# Editing a nanobody against a plasmid maintenance system killer protein

The target is the plasmid maintenance system killer protein from Eubacteriales.

Target sequence: MTIIYDSTHMKKLCKDKKYALKAMDLIVYKKLSAIINFIENADSLLDIKNYPSFHFHDLDDEYKDQWAIYVGRTGYRIHIIPQDSNNKLIKKGDVTPYIKNIKIILIKEVSNHYDKQC

Starting nanobody, numbered sequentially like the target: QVQLQESGGGLVQAGGSLKLSCTASGLTSSIKSMGWFRQIARKKREFVASILSPGNLTNYLDSVKGRFIISRDDAKNTLYLQMNSLKPEDTAVYYCAADTFAIASYGLDGADYWGQGTQVTVSS

This is the structural model for those sequences.
């Protein structure tokens, strides 16, 4: 799949170990990095949905139209926005009919579920 | 390594056109996003336009949409900004930015590689 990062901060959190360790523990970074690698090698969003430990689900309130991927049992999660082939955001709703065709995601946020955004 | 060099700036009357160039050198095959930013002295750099490697996806600042065209020549490792219908408010130093990852639009403000800038001055 293709990953678009919402900022260079988000890119560095996901791809630059030294930068990421200022905001998270090594264990959290290793799990995050493995998830990023999984996504890069995935065929579509269906692969993410079918991976049980990810607990892939939609968000509401201030995070409407975002989906979450759990970072192991760390309390961290990755917020993503799926995009269609025209680089348009896919709004909240049932994505199941076309989930196999979703090949692009935007990484919006990496946050501690119980605390604050990194 | 990647080095970026802008050119094509200058003085032009309102309603005129300029074409900016940004030539990339070094490990240019690794570049996945490029963009143009502009800066008026003592102000924050402002996003102007970006282009992503997968799909050649473009994005523009609303105030330049329809007037500016970003494009890329891979054979020459050169990014372009065609600026039409120029206004005095477009006067700024224009910077080329590049990153080895796909970065959304305005998020490219923290890109790894930057040019030295080229001055564009639009007279009334």
């Amino acid at each position: 799949m293709t990953i678009i990062y919402d900022s260079t901060h988000m890119k560095k959190l996901c791809k630059d170990k030294k930068y990421a360790l200022k905001a998270m523990d090594l264990i959290v970074y290793k799990k995050l990095s493995a998830i990023i690698n999984f996504i890069e090698n995935a065929d579509s969003l269906l692969d993410i949905k079918n991976y049980p430990s990810f607990h892939f689900h939609d968000l509401d309130d201030e995070y409407k139209d975002q989906w979450a991927i759990y970072v192991g049992r760390t309390g961290y999660r990755i917020h993503i926005i799926p995009q269609d082939s025209n680089n348009k955001l896919i709004k909240k709703g049932d994505v199941t009919p076309y989930i196999k065709n979703i090949k692009i995601i935007l990484i919006k946020e990496v946050s501690n579920h119980y605390d604050k955004q990194c | 390594q990647v080095q970026l060099q802008e050119s094509g700036g200058g003085l032009v009357q309102a309603g005129g056109s300029l074409k900016l160039s940004c030539t990339a050198s070094g490990l240019t095959s690794s570049i996945k996003s490029m963009g143009w930013f502009r800066q008026i002295a003592r102000k924050k750099r402002e996003f102007v336009a970006s282009i992503l490697s997968p799909g050649n996806l473009t994005n523009y600042l609303d105030s330049v949409k329809g007037r500016f065209i970003i494009s890329r020549d891979d054979a020459k490792n050169t990014l372009y900004l065609q600026m039409n219908s120029l206004k005095p408010e477009d006067t700024a130093v224009y910077y080329c930015a590049a990153d080895t990852f796909a970065i959304a639009s305005y998020g490219l403000d923290g890109a790894d590689y930057w040019g030295q800038g080229t001055q564009v001055t639009v007279s009334s």

All structures and binding outcomes here are computed predictions, not measurements.

## Trial 1: L57T + I103H

The binder's Leu57, in CDR2, rests against target Asn87, while Ile103, in CDR3, lies against target Ser7, Thr8 and Lys11. Predicted binding by the variant trails far behind that of the starting design. The complex cannot be modelled reliably, so the new contacts are unknown. Both edits make a hydrophobic side chain more polar, and either could be responsible.

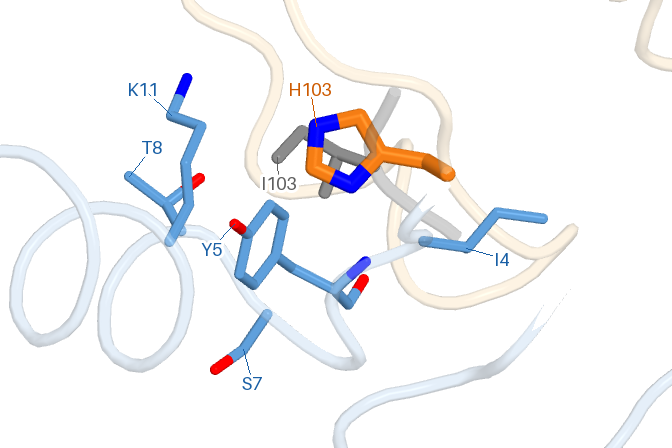
I103H near Ile4, Tyr5, Ser7, Thr8 and Lys11, with the old side chain gray, the new one orange and target residues blue. Throughout, dashed lines are the polar contacts of just the one model drawn; the text goes by what most predictions agree on, which may be fewer bonds.

## Trial 2: D99T + I103D

In CDR3, Asp99 forms a salt bridge with target Lys11, which Ile103 also touches. Against the starting design, the computed outcome is strongly negative for binding. No dependable structure emerges. Threonine cannot keep the salt bridge, and aspartate may be a poor substitute for isoleucine's hydrophobic surface.

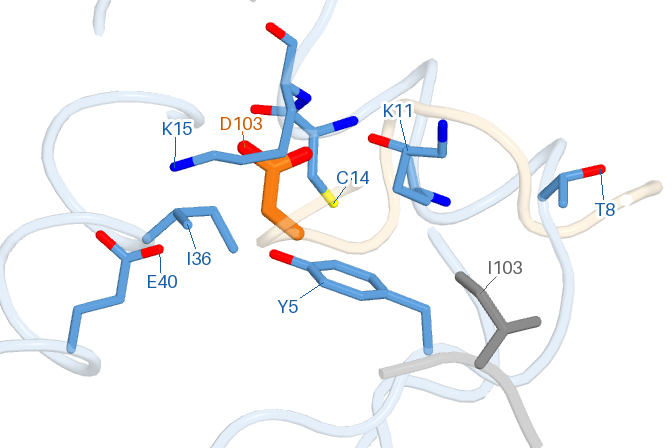
I103D overlaid on the earlier pose, near target Tyr5, Thr8, Lys11, Lys15 and Glu40.

## Trial 3: F101L + G110S

Also in CDR3, Phe101 contacts target Tyr5, Lys11 and Lys15, and the backbone of Gly110 hydrogen-bonds to target Thr8. Modelling places the variant far below the starting design, with its position on the target uncertain. Leucine may cover less surface, or serine may restrict a loop that needs glycine's flexibility.

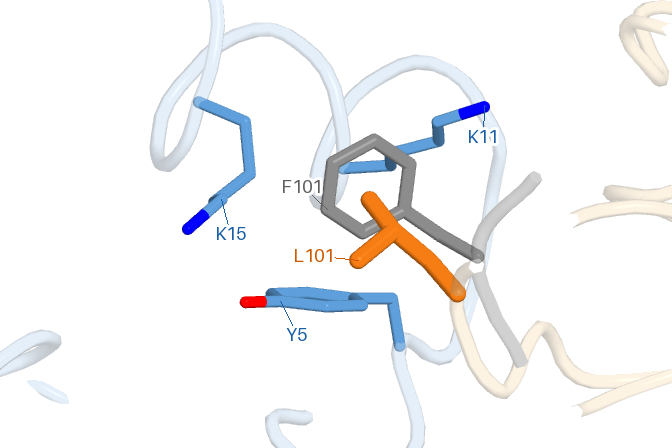
F101L beside target Tyr5, Lys11 and Lys15.

## Trial 4: N59Y + A102S

Asn59, in CDR2, has no consistent contact with the target. Ala102, in CDR3, touches target Ile4 and shares a backbone hydrogen bond with target Tyr5. For the binder carrying both edits, predicted association is favored over the starting design, making this the best design so far.

Ser102 keeps alanine's contacts, and Tyr59 just grazes Ile4. The longer reach of tyrosine may help, but so small a change in contacts does not clearly explain the gain.

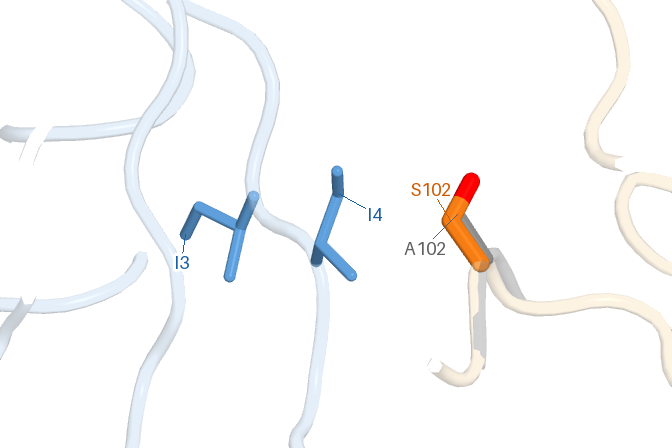
A102S beside target Ile3 and Ile4.

## Trial 5: D99W

This edit replaces only Asp99, a salt-bridge partner of target Lys11. The variant is predicted to bind much more weakly than the best design so far, and its placement is unresolved. Tryptophan removes the negative charge and adds considerable bulk. With threonine also appearing in an unfavorable variant, the charge is a plausible requirement here.

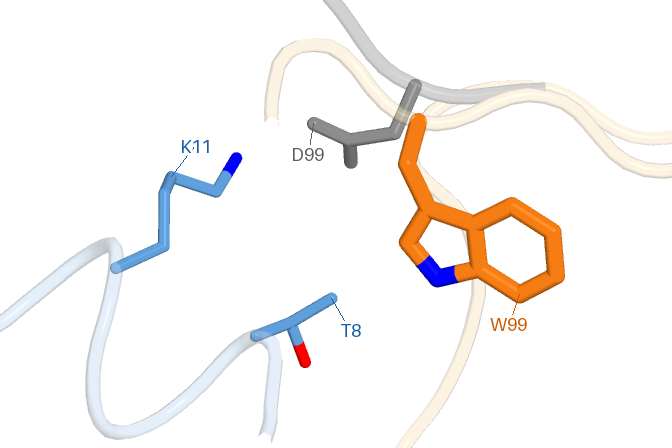
D99W overlaid on the earlier pose, near target Thr8 and Lys11.

## Trial 6: L52F + A111S

Leu52, in CDR2, sits against target Ile4, and Ala111, in CDR3, brushes target Thr8. Compared with the best design so far, the pair seems to hurt predicted binding badly. The model settles on no trustworthy arrangement. A rigid ring may fit Ile4 less well than leucine does, though the serine could also be at fault.

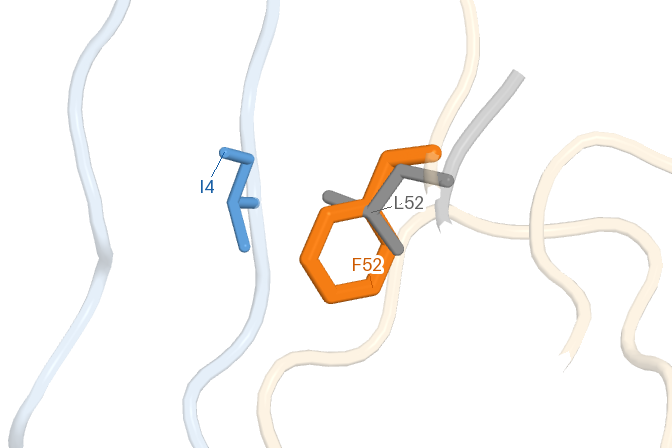
L52F beside target Ile4.

## Trial 7: F101R + S102V

Phe101 lies against target Tyr5, Lys11 and Lys15, while Ser102 touches Ile4 and bonds to the Tyr5 backbone. Predicted binding falls far short of the best design so far, and the geometry of the complex is uncertain. Arginine would bring positive charge toward the lysines, and branched valine might crowd the backbone pairing.

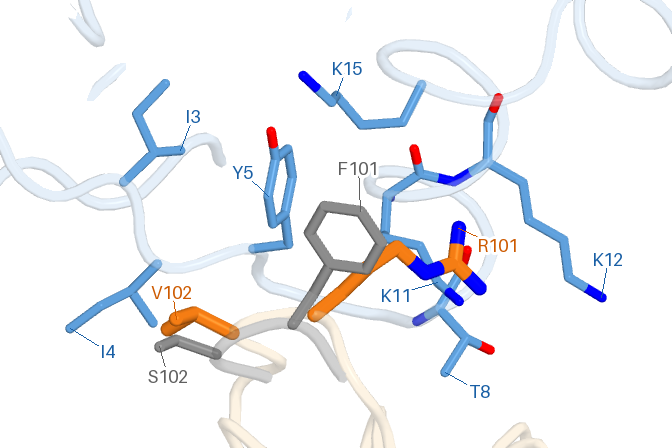
F101R + S102V overlaid on the earlier pose, near target Ile4, Tyr5, Lys11 and Lys15.

## Trial 8: Y59W + I103V

Tyr59 grazes target Ile4, and Ile103 now contacts target Tyr5 as well as Ser7, Thr8 and Lys11. Relative to the best design so far, the computed effect on binding is sharply negative.

Trp59 finds no lasting partner. Val103 keeps Ser7 and Thr8 but no longer reaches Tyr5 or Lys11. Valine is only one carbon smaller than isoleucine, which suggests a close fit, although the tryptophan may share the blame.

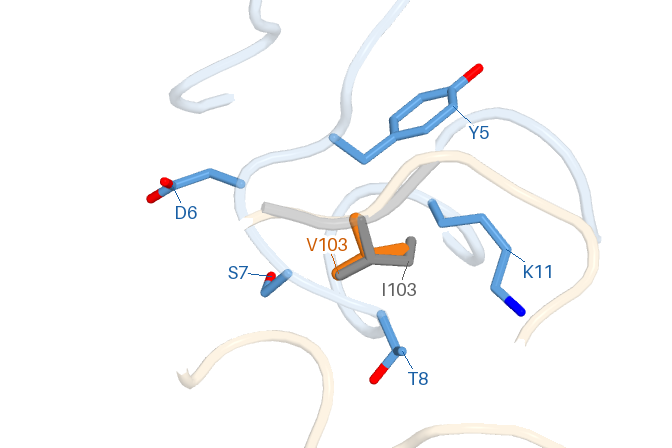
I103V among target Tyr5, Asp6, Ser7, Thr8 and Lys11.

## Trial 9: F101E

The ring of Phe101 meets target Tyr5, Lys11 and Lys15. The prediction ranks the glutamate variant above the best design so far, and the edit is carried forward.

Glu101 still lies against Tyr5 and Lys11 and adds a salt bridge with Lys15. Its short hydrocarbon stem probably preserves some packing while its carboxylate complements the lysine, something leucine and arginine cannot do.

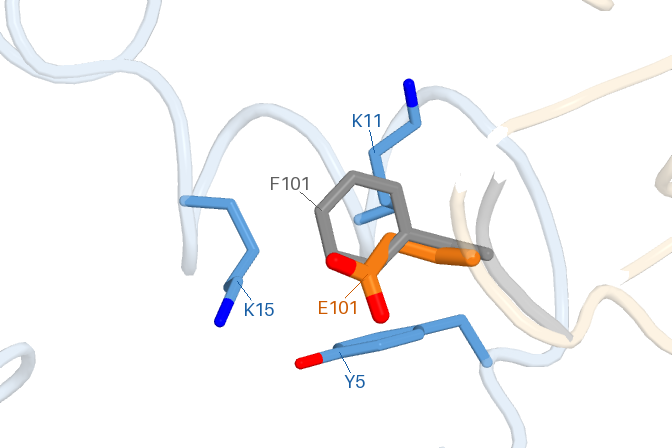
F101E beside target Tyr5, Lys11 and Lys15.

## Trial 10: G55F + Y106S

Gly55, in CDR2, makes no regular contact with the target. Neither does Tyr106, in CDR3, although it hydrogen-bonded to target Asp6 in the starting design. With both edits, modelled association is favored over the best design so far, and both are kept.

Phe55 settles against target Ser85 and Ile104, while Ser106 stays unengaged. Nearby, binder Leu57 gains contact with Ser85, and the backbone of binder Thr58 hydrogen-bonds to target Asn87. The ring plausibly anchors CDR2 on this additional surface, but a contribution from Y106S cannot be excluded.

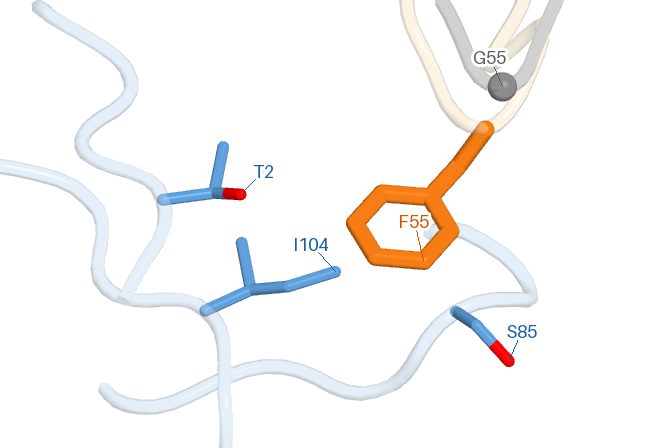
G55F near target Thr2, Ser85 and Ile104.

## Trial 11: I103N + G110N

Ile103 nestles among target Tyr5, Ser7, Thr8 and Lys11, and Gly110 now only skims Thr8. The variant is expected to bind far more weakly than the best design so far. No reliable complex is obtained. Once again a polar replacement at 103 accompanies a loss, though giving up glycine at 110 may matter too.

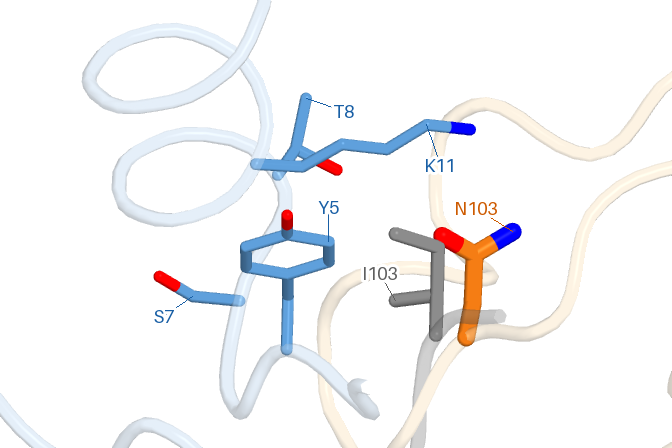
I103N among target Tyr5, Ser7, Thr8 and Lys11.

## Trial 12: I103A

Here Ile103 alone is changed, shortening the side chain that touches target Tyr5, Ser7, Thr8 and Lys11. The edit appears to do great harm to predicted binding relative to the best design so far.

Ala103 makes only glancing contact with target Ile4 and Tyr5. The loop adjusts: binder Gly107 trades its backbone-to-backbone bond with Thr8 for a different hydrogen bond to that residue, Asp109 also bonds to Thr8, and Glu101 leans against Lys15. These gains do not compensate, suggesting that isoleucine's size and shape are central to seating CDR3.

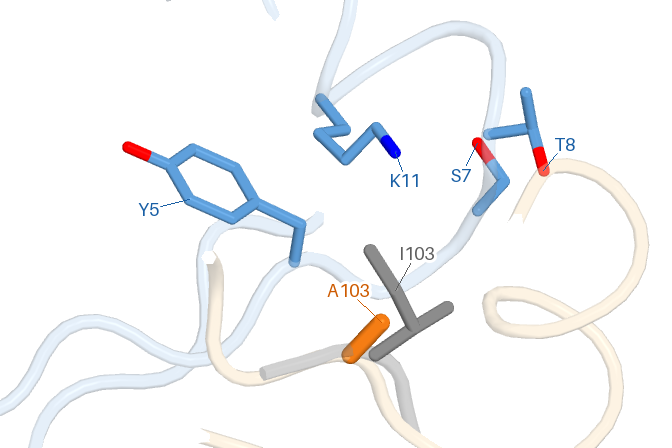
I103A among target Tyr5, Ser7, Thr8 and Lys11.

## Trial 13: F55S + Y59H

Phe55 covers target Ser85 and Ile104, and Tyr59 now both touches and hydrogen-bonds to target Asn87. The variant's modelled binding lags far behind that of the best design so far.

Neither new residue holds a contact. The binder also loses the links from Leu57 to Ser85, Thr58 to Asn87 and Gly107 to Thr8. The larger rings probably support the surrounding interface, though their separate roles are unresolved.

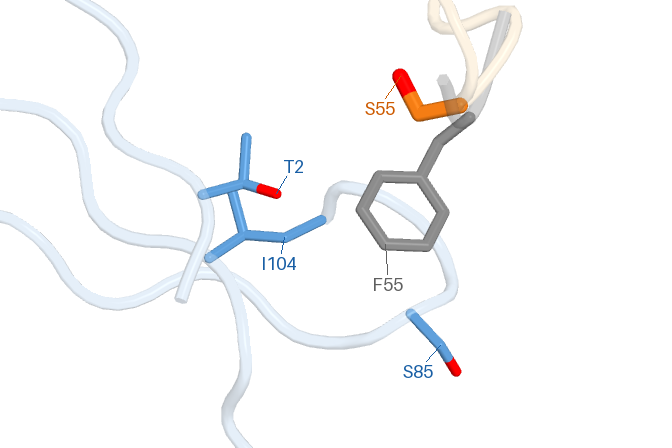
F55S near target Thr2, Ser85 and Ile104.

## Trial 14: Y59N + S102P

Tyr59 engages target Asn87, while Ser102 touches target Ile4 and pairs with the Tyr5 backbone. Set against the best design so far, the computed outcome is negative for binding.

Pro102 retains serine's contacts, but Asn59 loses Asn87. Binder Asp99 gains packing against Lys11, while Leu57 leaves Ser85 and Gly107 loses its backbone bond with Thr8. Tyrosine seems to suit position 59 in a way that asparagine, histidine and tryptophan do not, although proline may also strain CDR3.

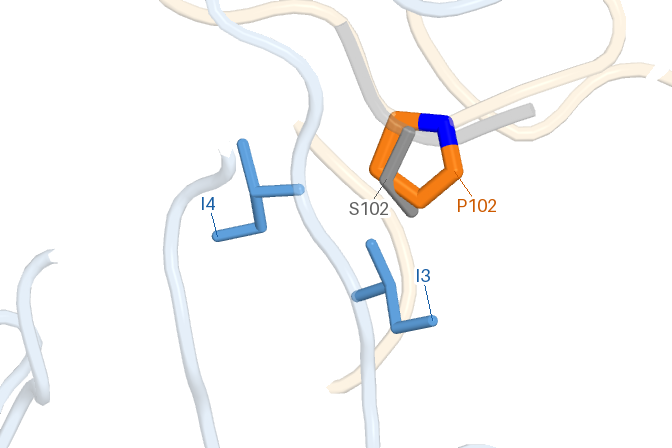
S102P beside target Ile3 and Ile4.

## Trial 15: L52M

Leu52 makes a hydrophobic contact with target Ile4. Modelling puts the methionine variant below the best design so far. Met52 still touches Ile4, so the contacts do not explain the drop. Compact, branched leucine may simply fit better than flexible methionine or the phenylalanine tried earlier.

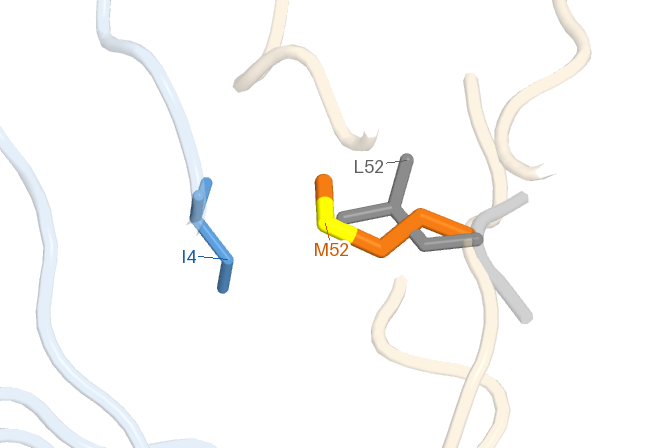
L52M beside target Ile4.

## Trial 16: D99W + E101Y

Asp99 pairs with target Lys11. Glu101 pairs with Lys15 and touches Tyr5 and Lys11, though it also lies near the like charge of target Glu40. Predicted association is heavily disfavored relative to the best design so far.

The variant has no well-defined position on the target. Neither aromatic residue can form a salt bridge, and any relief from repulsion by Glu40 appears insufficient. D99W was already very damaging alone, so the effect of E101Y remains unknown.

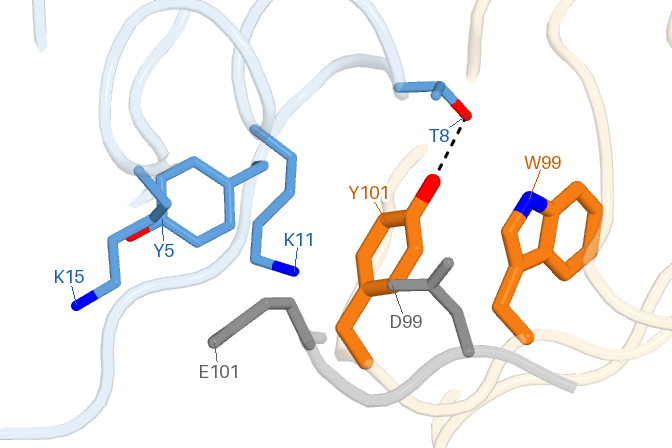
D99W + E101Y near target Tyr5, Thr8, Lys11 and Lys15.

## The resulting design

The best design overall comes from trial 10 and carries G55F + N59Y + F101E + A102S + Y106S. Its interface is modelled with confidence, and its predicted binding is far better than that of the starting nanobody.

Final sequence: QVQLQESGGGLVQAGGSLKLSCTASGLTSSIKSMGWFRQIARKKREFVASILSPFNLTYYLDSVKGRFIISRDDAKNTLYLQMNSLKPEDTAVYYCAADTESIASSGLDGADYWGQGTQVTVSS

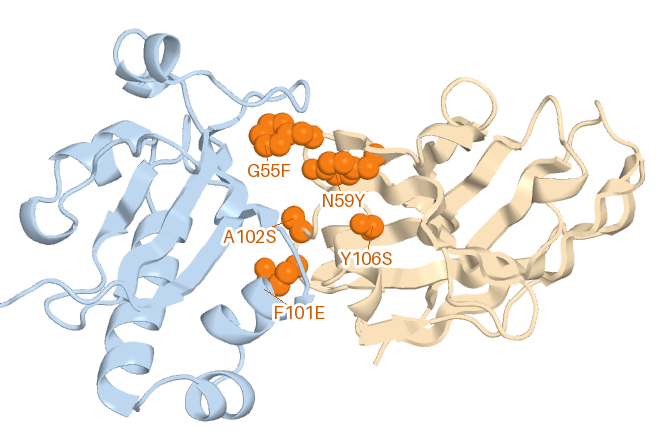
The final complex, with the target pale blue, the binder pale orange and side chains that differ from the start as orange spheres.

## What this target wants from a binder

The predictions favor a CDR3 that follows the target's N-terminal strand and adjoining helix, with backbone hydrogen bonds from binder positions 102 and 104 to Tyr5 and from Gly107 to Thr8. They favor a small residue such as serine at 102 and isoleucine at 103, where every replacement tried comes with a large predicted loss. Acidic side chains suit the target's lysines: Asp99 and Asp112 for Lys11, and Glu101 for Lys15.

In CDR2, the models favor leucine at 52 against target Ile4, phenylalanine at 55 against Ser85 and Ile104, leucine at 57 against Ser85 and Asn87, and tyrosine at 59 against Asn87.

The clearest things to avoid, each tested alone, are alanine at 103, tryptophan at 99 and, less severely, methionine at 52. Paired edits give more tentative warnings against polar residues at 103, positive charge at 101, replacing Gly110, and removing the rings at 55 and 59.